# Side-chain changes in a minibinder against a v-SNARE domain protein

The target was the vesicle transport v-SNARE N-terminal domain-containing protein from Liliopsida.

Target sequence: MSEVFEGYAGRYCEISAALSRKCAAASALDGEKKQQKLSEIQADVQESESLIRRMDLEARSMQPSVKAGLLAKLREYKSDLNNVKGEIKRLSAPNAQQATREELLESGMSDTLSHHLIREED

Starting binder: NIRDIIPFLEFALRQAQKQLRYTEEAIRRGRRGSENNRWFLRTRDTLRENIREIQALIRRAERALS

The predicted pose of the binder on its target:
């Protein structure tokens, strides 16, 4: 029982660690590359939501004192994912894409952001 | 506009800091030496590195605006 829960939690933590990096990377992209990164983020959010549902089912079979704390934590995870969904919508706005690329090139930061944020394997 | 990138980086920073807190809580609750705990330890290290990189990018972007 707890081994199954911890397995889902481990996978959730891996995806969540990648999400922060991917959101930052998407802010530095434009056009098709940005849309591809946003699609990756959306897929990760959907998998995270599935993991939270699986963790919720496992938590409900636990003793009441453990169950209550885990369910409260899972509500916090859901709130975090809703915030990511809002960020995805903001990043998808057409005007934000175009302005961001032009200004990165103008400032000389495009190569730096690409090197540090985009080069990591997903 | 660099000014527009900073809010995205700040969101990414806040998200990474939250996930680091969750990961640290999982490490405290887990069995030492377990395979799941080793996963959490690796994730913790990744998050710490990501946070430092995002903080550095925010500082660089802020200097570019000054």
């Amino acid at each position: 029982m707890s081994e199954v829960f911890e397995g889902y939690a481990g996978r959730y933590c891996e995806i969540s660690a990648a999400l922060s990096r991917k959101c930052a990377a998407a802010s530095a992209l434009d056009g098709e590359k940005k849309q591809q990164k946003l699609s990756e983020i959306q897929a990760d959010v959907q998998e995270s939501e599935s993991l939270i549902r699986r963790m919720d089912l496992e938590a409900r079979s636990m003793q009441p004192s453990v169950k209550a704390g885990l369910l409260a934590k899972l509500r916090e995870y859901k709130s975090d994912l809703n915030n990511v969904k809002g960020e995805i919508k903001r990043l998808s706005a057409p005007n934000a894409q175009q302005a961001t690329r032009e200004e990165l090139l103008e400032s000389g930061m495009s190569d730096t952001l690409s090197h540090h944020l985009i080069r990591e394997e997903d | 506009n660099i000014r527009d990138i900073i809010p995205f980086l700040e969101f990414a920073l806040r998200q990474a800091q939250k996930q680091l807190r969750y990961t640290e809580e999982a490490i405290r609750r887990g069995r030492r030496g377990s395979e799941n705990n080793r996963w959490f330890l690796r994730t913790r290290d990744t998050l710490r590195e990501n946070i430092r990189e995002i903080q550095a990018l925010i500082r660089r972007a802020e200097r570019a605006l000054s």

All structures and binding effects described here were predicted computationally, not measured.

## Q15F

Q15F replaced binder Gln15, in helix 1, which only grazed target Ser20, Asp80 and Val84. Predicted affinity rose sharply, and this design became the baseline. Phe15 packed against all three, plus target Ser16 and Leu19, probably filling space that glutamine had left open.

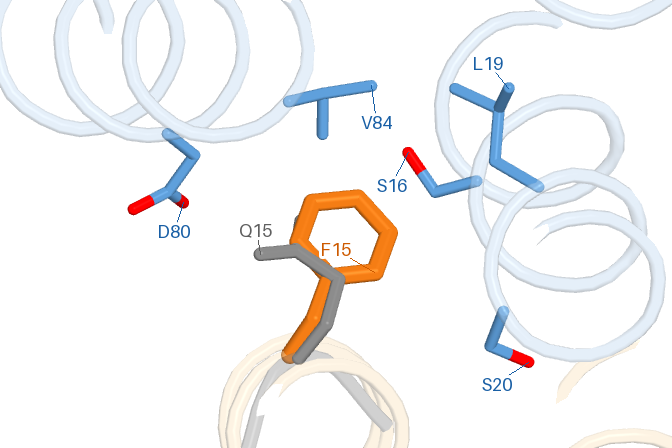
Q15F is shown with the old side chain gray, the new one orange, and target Ser16, Leu19, Ser20, Asp80 and Val84 blue. These views use one predicted model apiece and draw its polar contacts as dashes; only those that persist from model to model count as bonds in the text.

## F11L

Binder Phe11, a turn earlier, rested on target Asn83, Val84 and Glu87. With F11L, predicted affinity fell steeply, so the baseline stood. Leucine reached only Glu87, suggesting that this patch needed the broader ring.

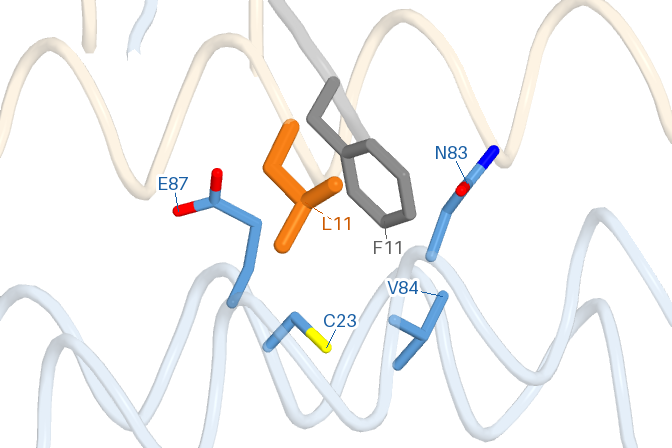
F11L is shown beside target Asn83, Val84 and Glu87.

## F11Y/A16M/E53D

This design changed binder Phe11 again, along with Ala16, which brushed target Ser20, and Glu53, salt-bridged from helix 2 to target Arg21. Predicted affinity fell far below the baseline. The binder could not be placed reliably, leaving the cause unknown.

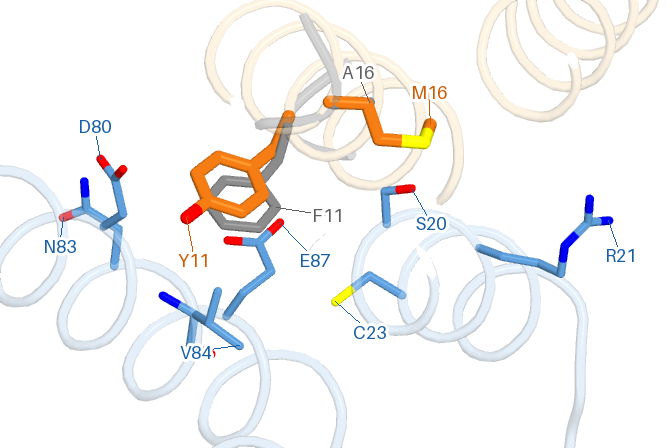
F11Y/A16M is overlaid on the baseline pose near target Ser20, Asn83, Val84 and Glu87.

## A12E/Q19M/F40S

Binder Ala12 lay against target Cys23 and Ala24, Gln19 met target Ser16 and Asp80, and Phe40, in helix 2, covered target Ala9, Gly10 and Cys13. Changing all three brought a large fall in predicted affinity. The binder shifted, with Glu12 meeting target Ser20 and Arg21, Met19 reaching target Cys13, and Ser40 holding no stable contact. Crowding at position 12 or loss of the ring could have contributed.

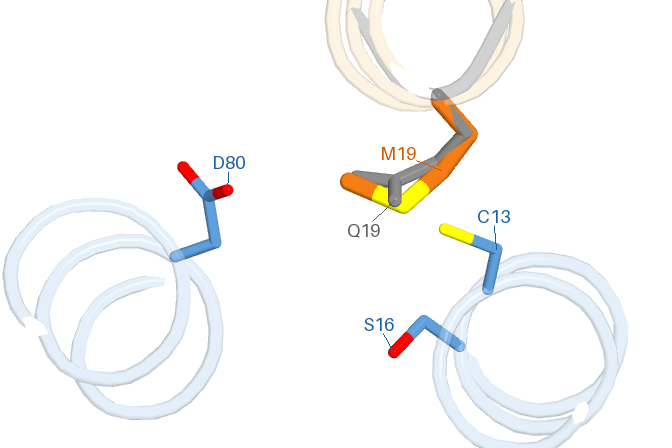
Q19M is shown near target Cys13, Ser16 and Asp80, with the old binder overlaid on the new pose.

## R29A/F40D

R29A removed a positive charge near target Lys73, while F40D replaced the ring over target Ala9, Gly10 and Cys13. Predicted affinity fell. Neither new residue engaged the target consistently, and lost nonpolar packing probably outweighed any relief of repulsion.

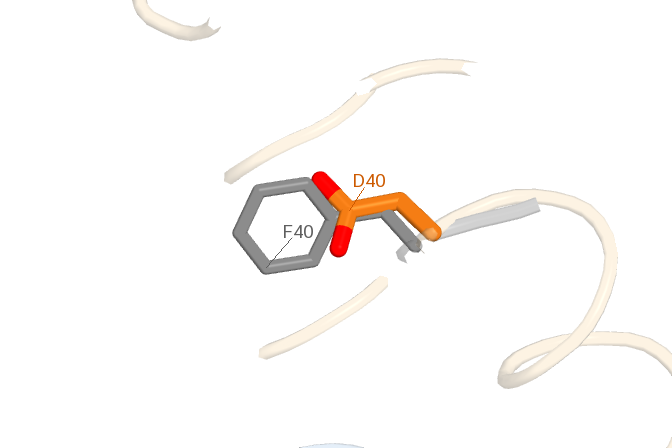
F40D is shown with the old binder overlaid on the new pose.

## N1S/A26M

Neither binder Asn1, at the N terminus, nor Ala26, in helix 1, had a lasting target contact. Predicted affinity rose with N1S/A26M, and both changes joined the baseline. Ser1 formed a backbone-to-backbone hydrogen bond with target Gln98, and Met26 reached target Met1. Either addition may have helped.

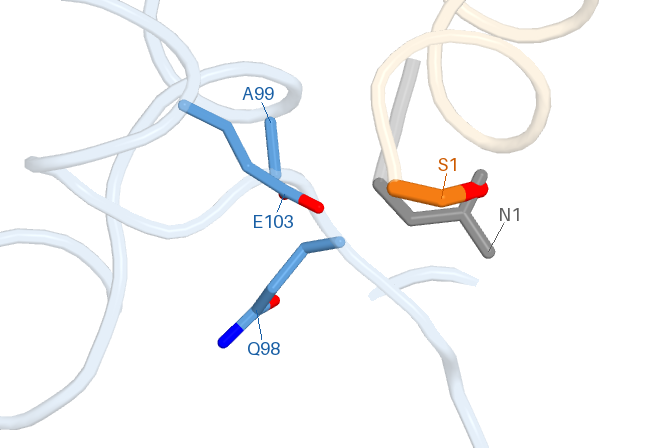
N1S is shown near target Gln98, Ala99 and Glu103, with the old binder overlaid on the new pose.

## Y22F/E53D

Binder Tyr22, in helix 1, hydrogen-bonded to target Glu76 and Asp80 and leaned on Tyr77, while binder Glu53 now hydrogen-bonded to target His116. Y22F/E53D left predicted affinity about level and was not kept. Phe22 contacted target Ala9, Tyr12, Cys13 and Tyr77, and Asp53 touched target Thr112 and His116. New packing may have offset the lost hydrogen bonds.

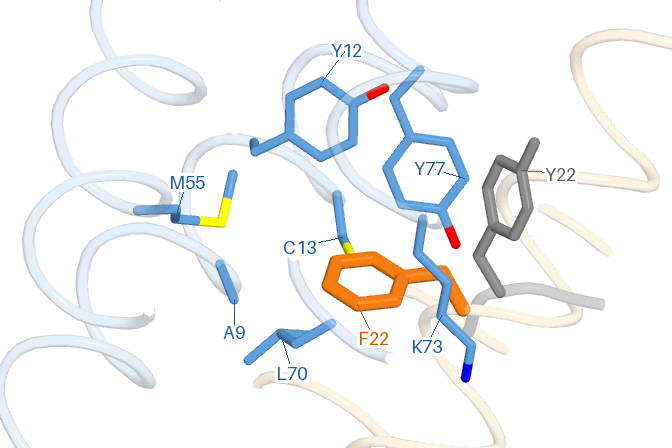
Y22F is shown among target Ala9, Tyr12, Cys13 and Tyr77.

## F11T

F11T put a small polar residue where binder Phe11 covered target Asn83, Val84 and Glu87. A steep fall in predicted affinity followed. Threonine touched the same residues but presumably buried much less of their surface.

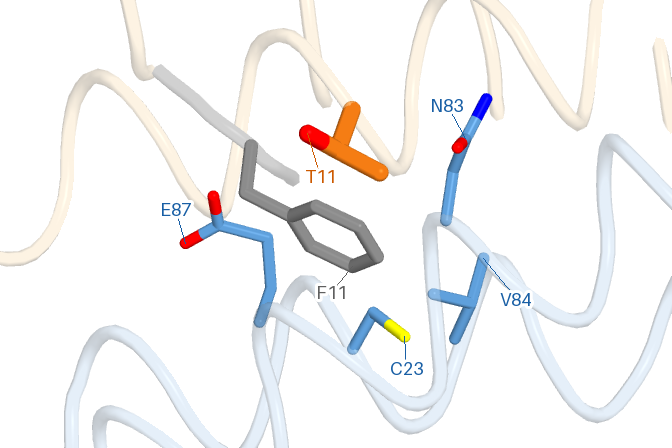
F11T is shown against target Asn83, Val84 and Glu87.

## Q19N/R60Q

Binder Gln19 touched target Ser16 and hydrogen-bonded to Asp80, while binder Arg60, late in helix 2, met target Met109 and the Gly108 backbone. Predicted affinity fell when both were shortened. Asn19 hydrogen-bonded to target Ser16 and Gln60 to target Thr112, but binder Tyr22 lost its bonds to target Glu76 and Asp80. The rearranged polar network may have fitted less well.

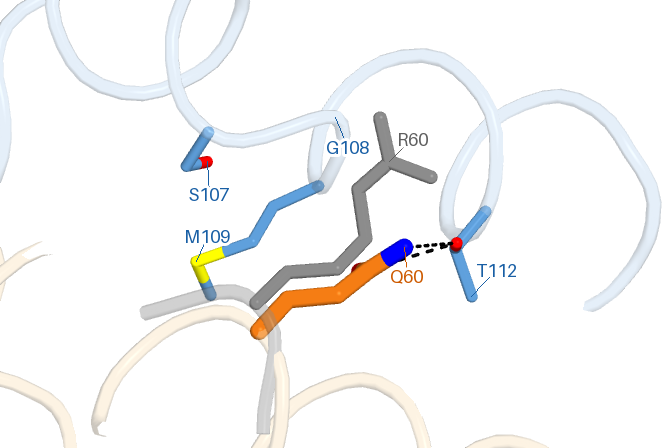
R60Q is shown beside target Gly108, Met109 and Thr112.

## I2K/A61M

Near the binder's two ends, Ile2 contacted target Glu103 and Ala61 contacted target Met109. With I2K/A61M, predicted affinity fell. Both kept their partners, but Lys2 made a backbone hydrogen bond rather than a salt bridge. The contacts offered no clear explanation.

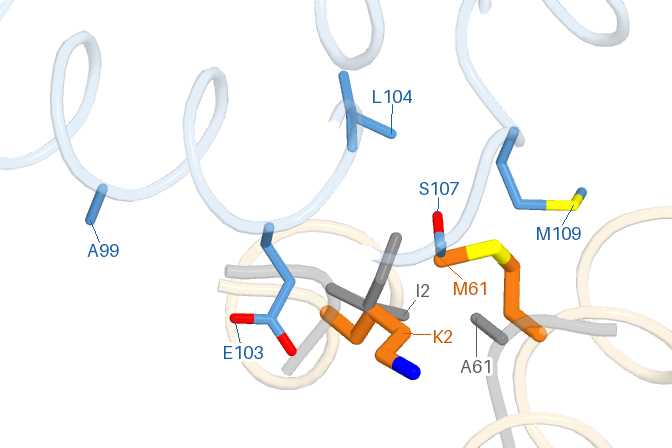
I2K/A61M is shown with target Glu103, Leu104 and Met109.

## A12E/A16V/W39R

This design altered binder Ala12, against target Cys23 and Ala24; Ala16, near target Ser20; and Trp39, which spanned target Gly7, Gly10, Arg11 and Glu14 from helix 2. Predicted affinity fell sharply. Arg39 formed a salt bridge with Glu14 but covered less of that helix, Glu12 kept only Cys23, and Val16 added little. Glycines leave flat surface that suits a ring, so losing tryptophan may have mattered, as may the charge at position 12.

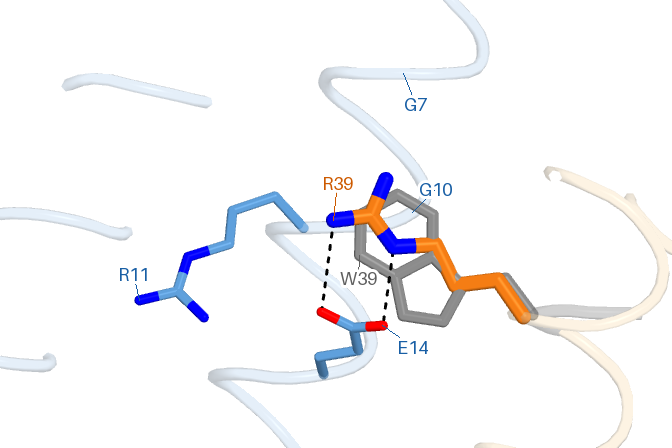
W39R is shown over target Gly7, Gly10, Arg11 and Glu14.

## Y22L/E25S/L57V

Three binder residues were made smaller: Tyr22, bonded to target Glu76 and Asp80; Glu25, paired with target Lys73; and Leu57, against target Met109, Thr112, Leu113 and Leu117. Predicted affinity hardly moved, and the baseline was retained. Leu22 still touched target Tyr77, Ser25 hydrogen-bonded to Lys73, and Val57 kept both target leucines. A new salt bridge from binder Lys18 to target Glu76 perhaps compensated for the losses.

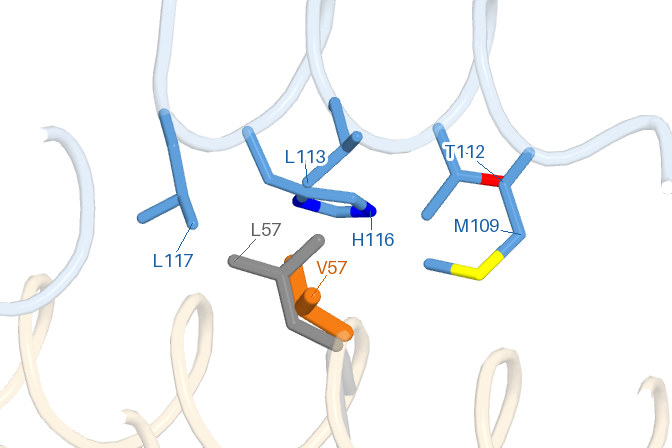
L57V is shown near target Met109, Leu113, His116 and Leu117.

## F15Y/K18Y/N36R

Binder Phe15 sat among target Ser16, Leu19, Ser20, Asp80 and Val84. Binder Lys18 paired with target Asp80, and Asn36 touched target Glu6. When all three were replaced, predicted affinity fell greatly. No dependable binding position emerged, so a poorly accommodated Tyr15 hydroxyl remained only a conjecture.

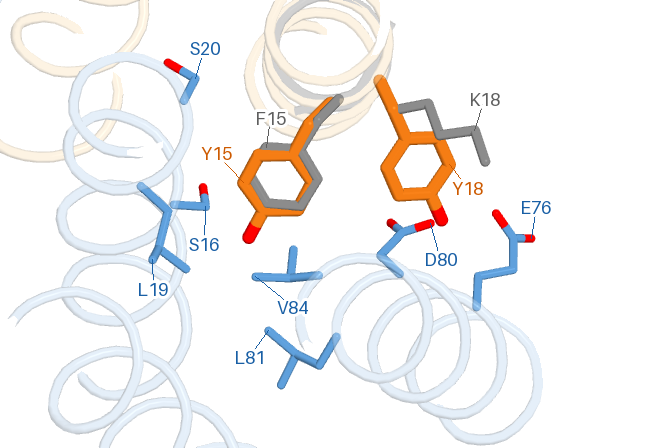
F15Y/K18Y is overlaid on the baseline pose near target Leu19, Glu76, Asp80 and Val84.

## G30T/L57A/R60A

Binder Gly30, in the connecting loop, skimmed target Glu6. Binder Leu57 lay on target Met109, Thr112, Leu113 and Leu117, and Arg60 on target Gly108 and Met109. Predicted affinity rose with G30T/L57A/R60A, which became the baseline. Thr30 packed against Glu6, Ala57 kept only Leu117, and Ala60 made little contact. Binder Ile5 gained target Thr100 and Leu104, and Ala56 gained target His116. The loop contact or a resettling around the smaller side chains may have been responsible.

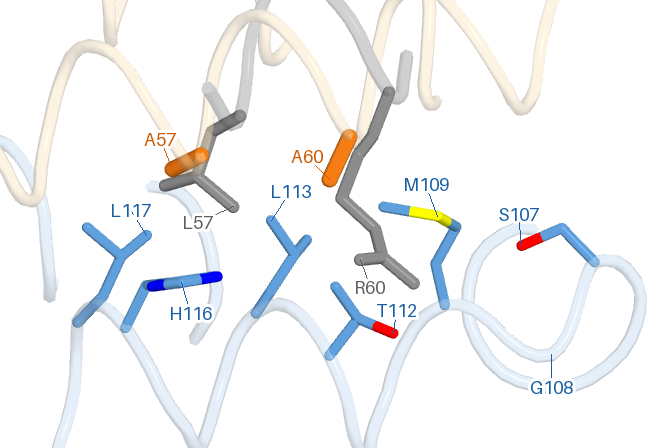
L57A/R60A is shown with target Gly108, Met109, Thr112, Leu113 and Leu117.

## T43L/T46F/E53Y

Along binder helix 2, Thr43 touched target Cys13, Thr46 grazed target Ala17, and Glu53 now paired with target Arg119. Enlarging all three made predicted affinity fall. Leu43 added target Glu14, Phe46 reached target Arg21, and Tyr53 met target His116 and Leu117. These gains may not have repaid the lost salt bridge and binder Trp39's lost hydrogen bond to Glu14.

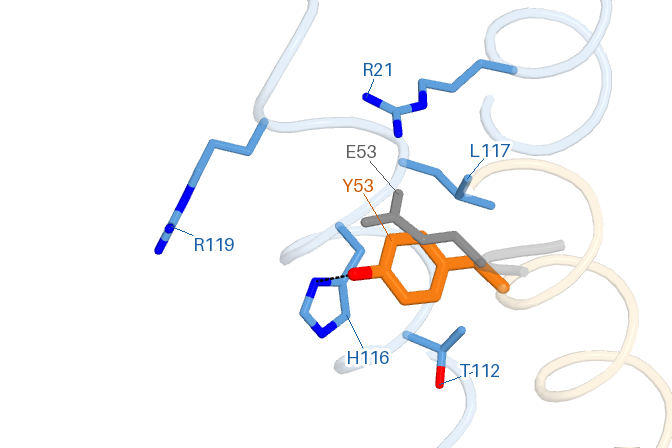
E53Y is shown beside target His116, Leu117 and Arg119.

## F11H/N50W

F11H changed the ring on target Asn83, Val84 and Glu87, and N50W replaced a helix 2 residue hydrogen-bonded to target Ser20, Arg21 and the Ala17 backbone. Predicted affinity fell heavily. The binder moved, placing His11 on target Ser79 and Asn83, and Trp50 on target Ser16, Ala17 and Ser20. Either histidine's polarity or tryptophan's bulk could have displaced it.

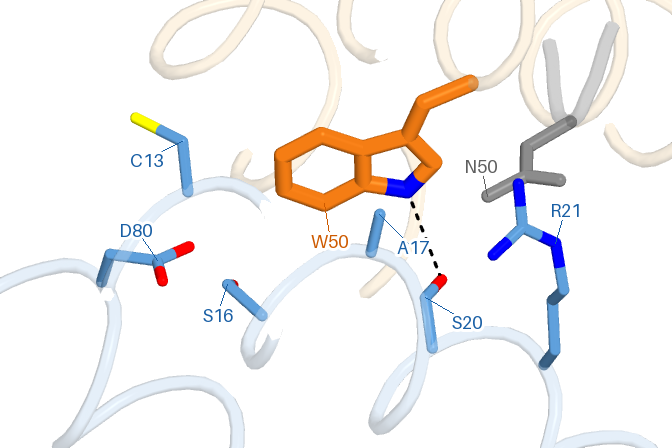
N50W is shown near target Ser16, Ala17, Ser20 and Arg21.

## T23K/F40M

Binder Thr23, in helix 1, scarcely reached target Cys13, which binder Phe40 covered along with target Ala9 and Gly10. T23K/F40M produced a large fall in predicted affinity and was not kept. Both new residues met Cys13, but Met40 missed Gly10, and binder Met26 and Thr30 lost their packing on target Met1 and Glu6, respectively. Lysine's bulk or the missing ring probably disturbed this end of the interface.

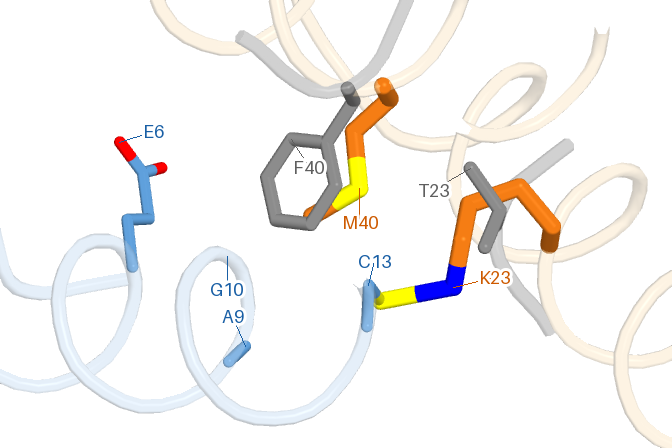
T23K/F40M is shown with target Glu6, Ala9, Gly10 and Cys13.

## N1S/Q15F/A26M/G30T/L57A/R60A

The best design carried these six changes, with a confidently modelled interface and predicted affinity far above the start.

Final binder: SIRDIIPFLEFALRFAQKQLRYTEEMIRRTRRGSENNRWFLRTRDTLRENIREIQAAIRAAERALS

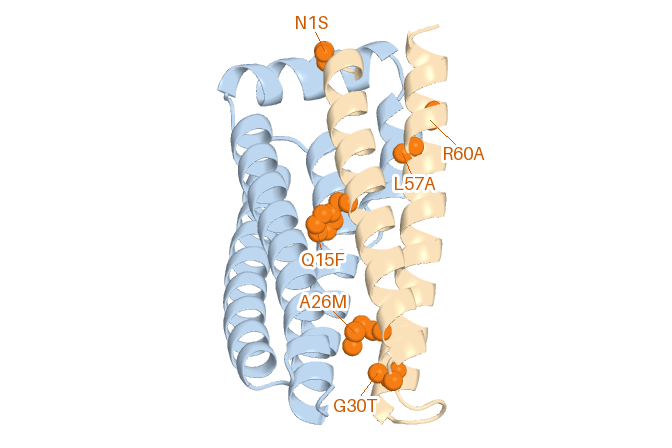
The final complex is shown with the target pale blue, the binder pale orange and the changed side chains as orange spheres.

The predictions most clearly favored phenylalanine at binder positions 11 and 15, both against target Val84 and both tested by single changes. They also favored keeping Trp39 and Phe40 over target Gly10, a small Ala12 against target Cys23 and Ala24, and hydrogen-bonding amides at Gln19 and Asn50, although this evidence came only from combined changes.

Binder positions 22, 25, 57 and 60 accepted smaller side chains in some combinations, and Ser1, Met26 and Thr30 belonged to favorable sets without being tested alone. The predictions argued against smaller or more polar residues at position 11, and against designs that put glutamate at 12, removed the rings at 39 or 40, or added bulk along the middle of helix 2 at the expense of existing polar contacts.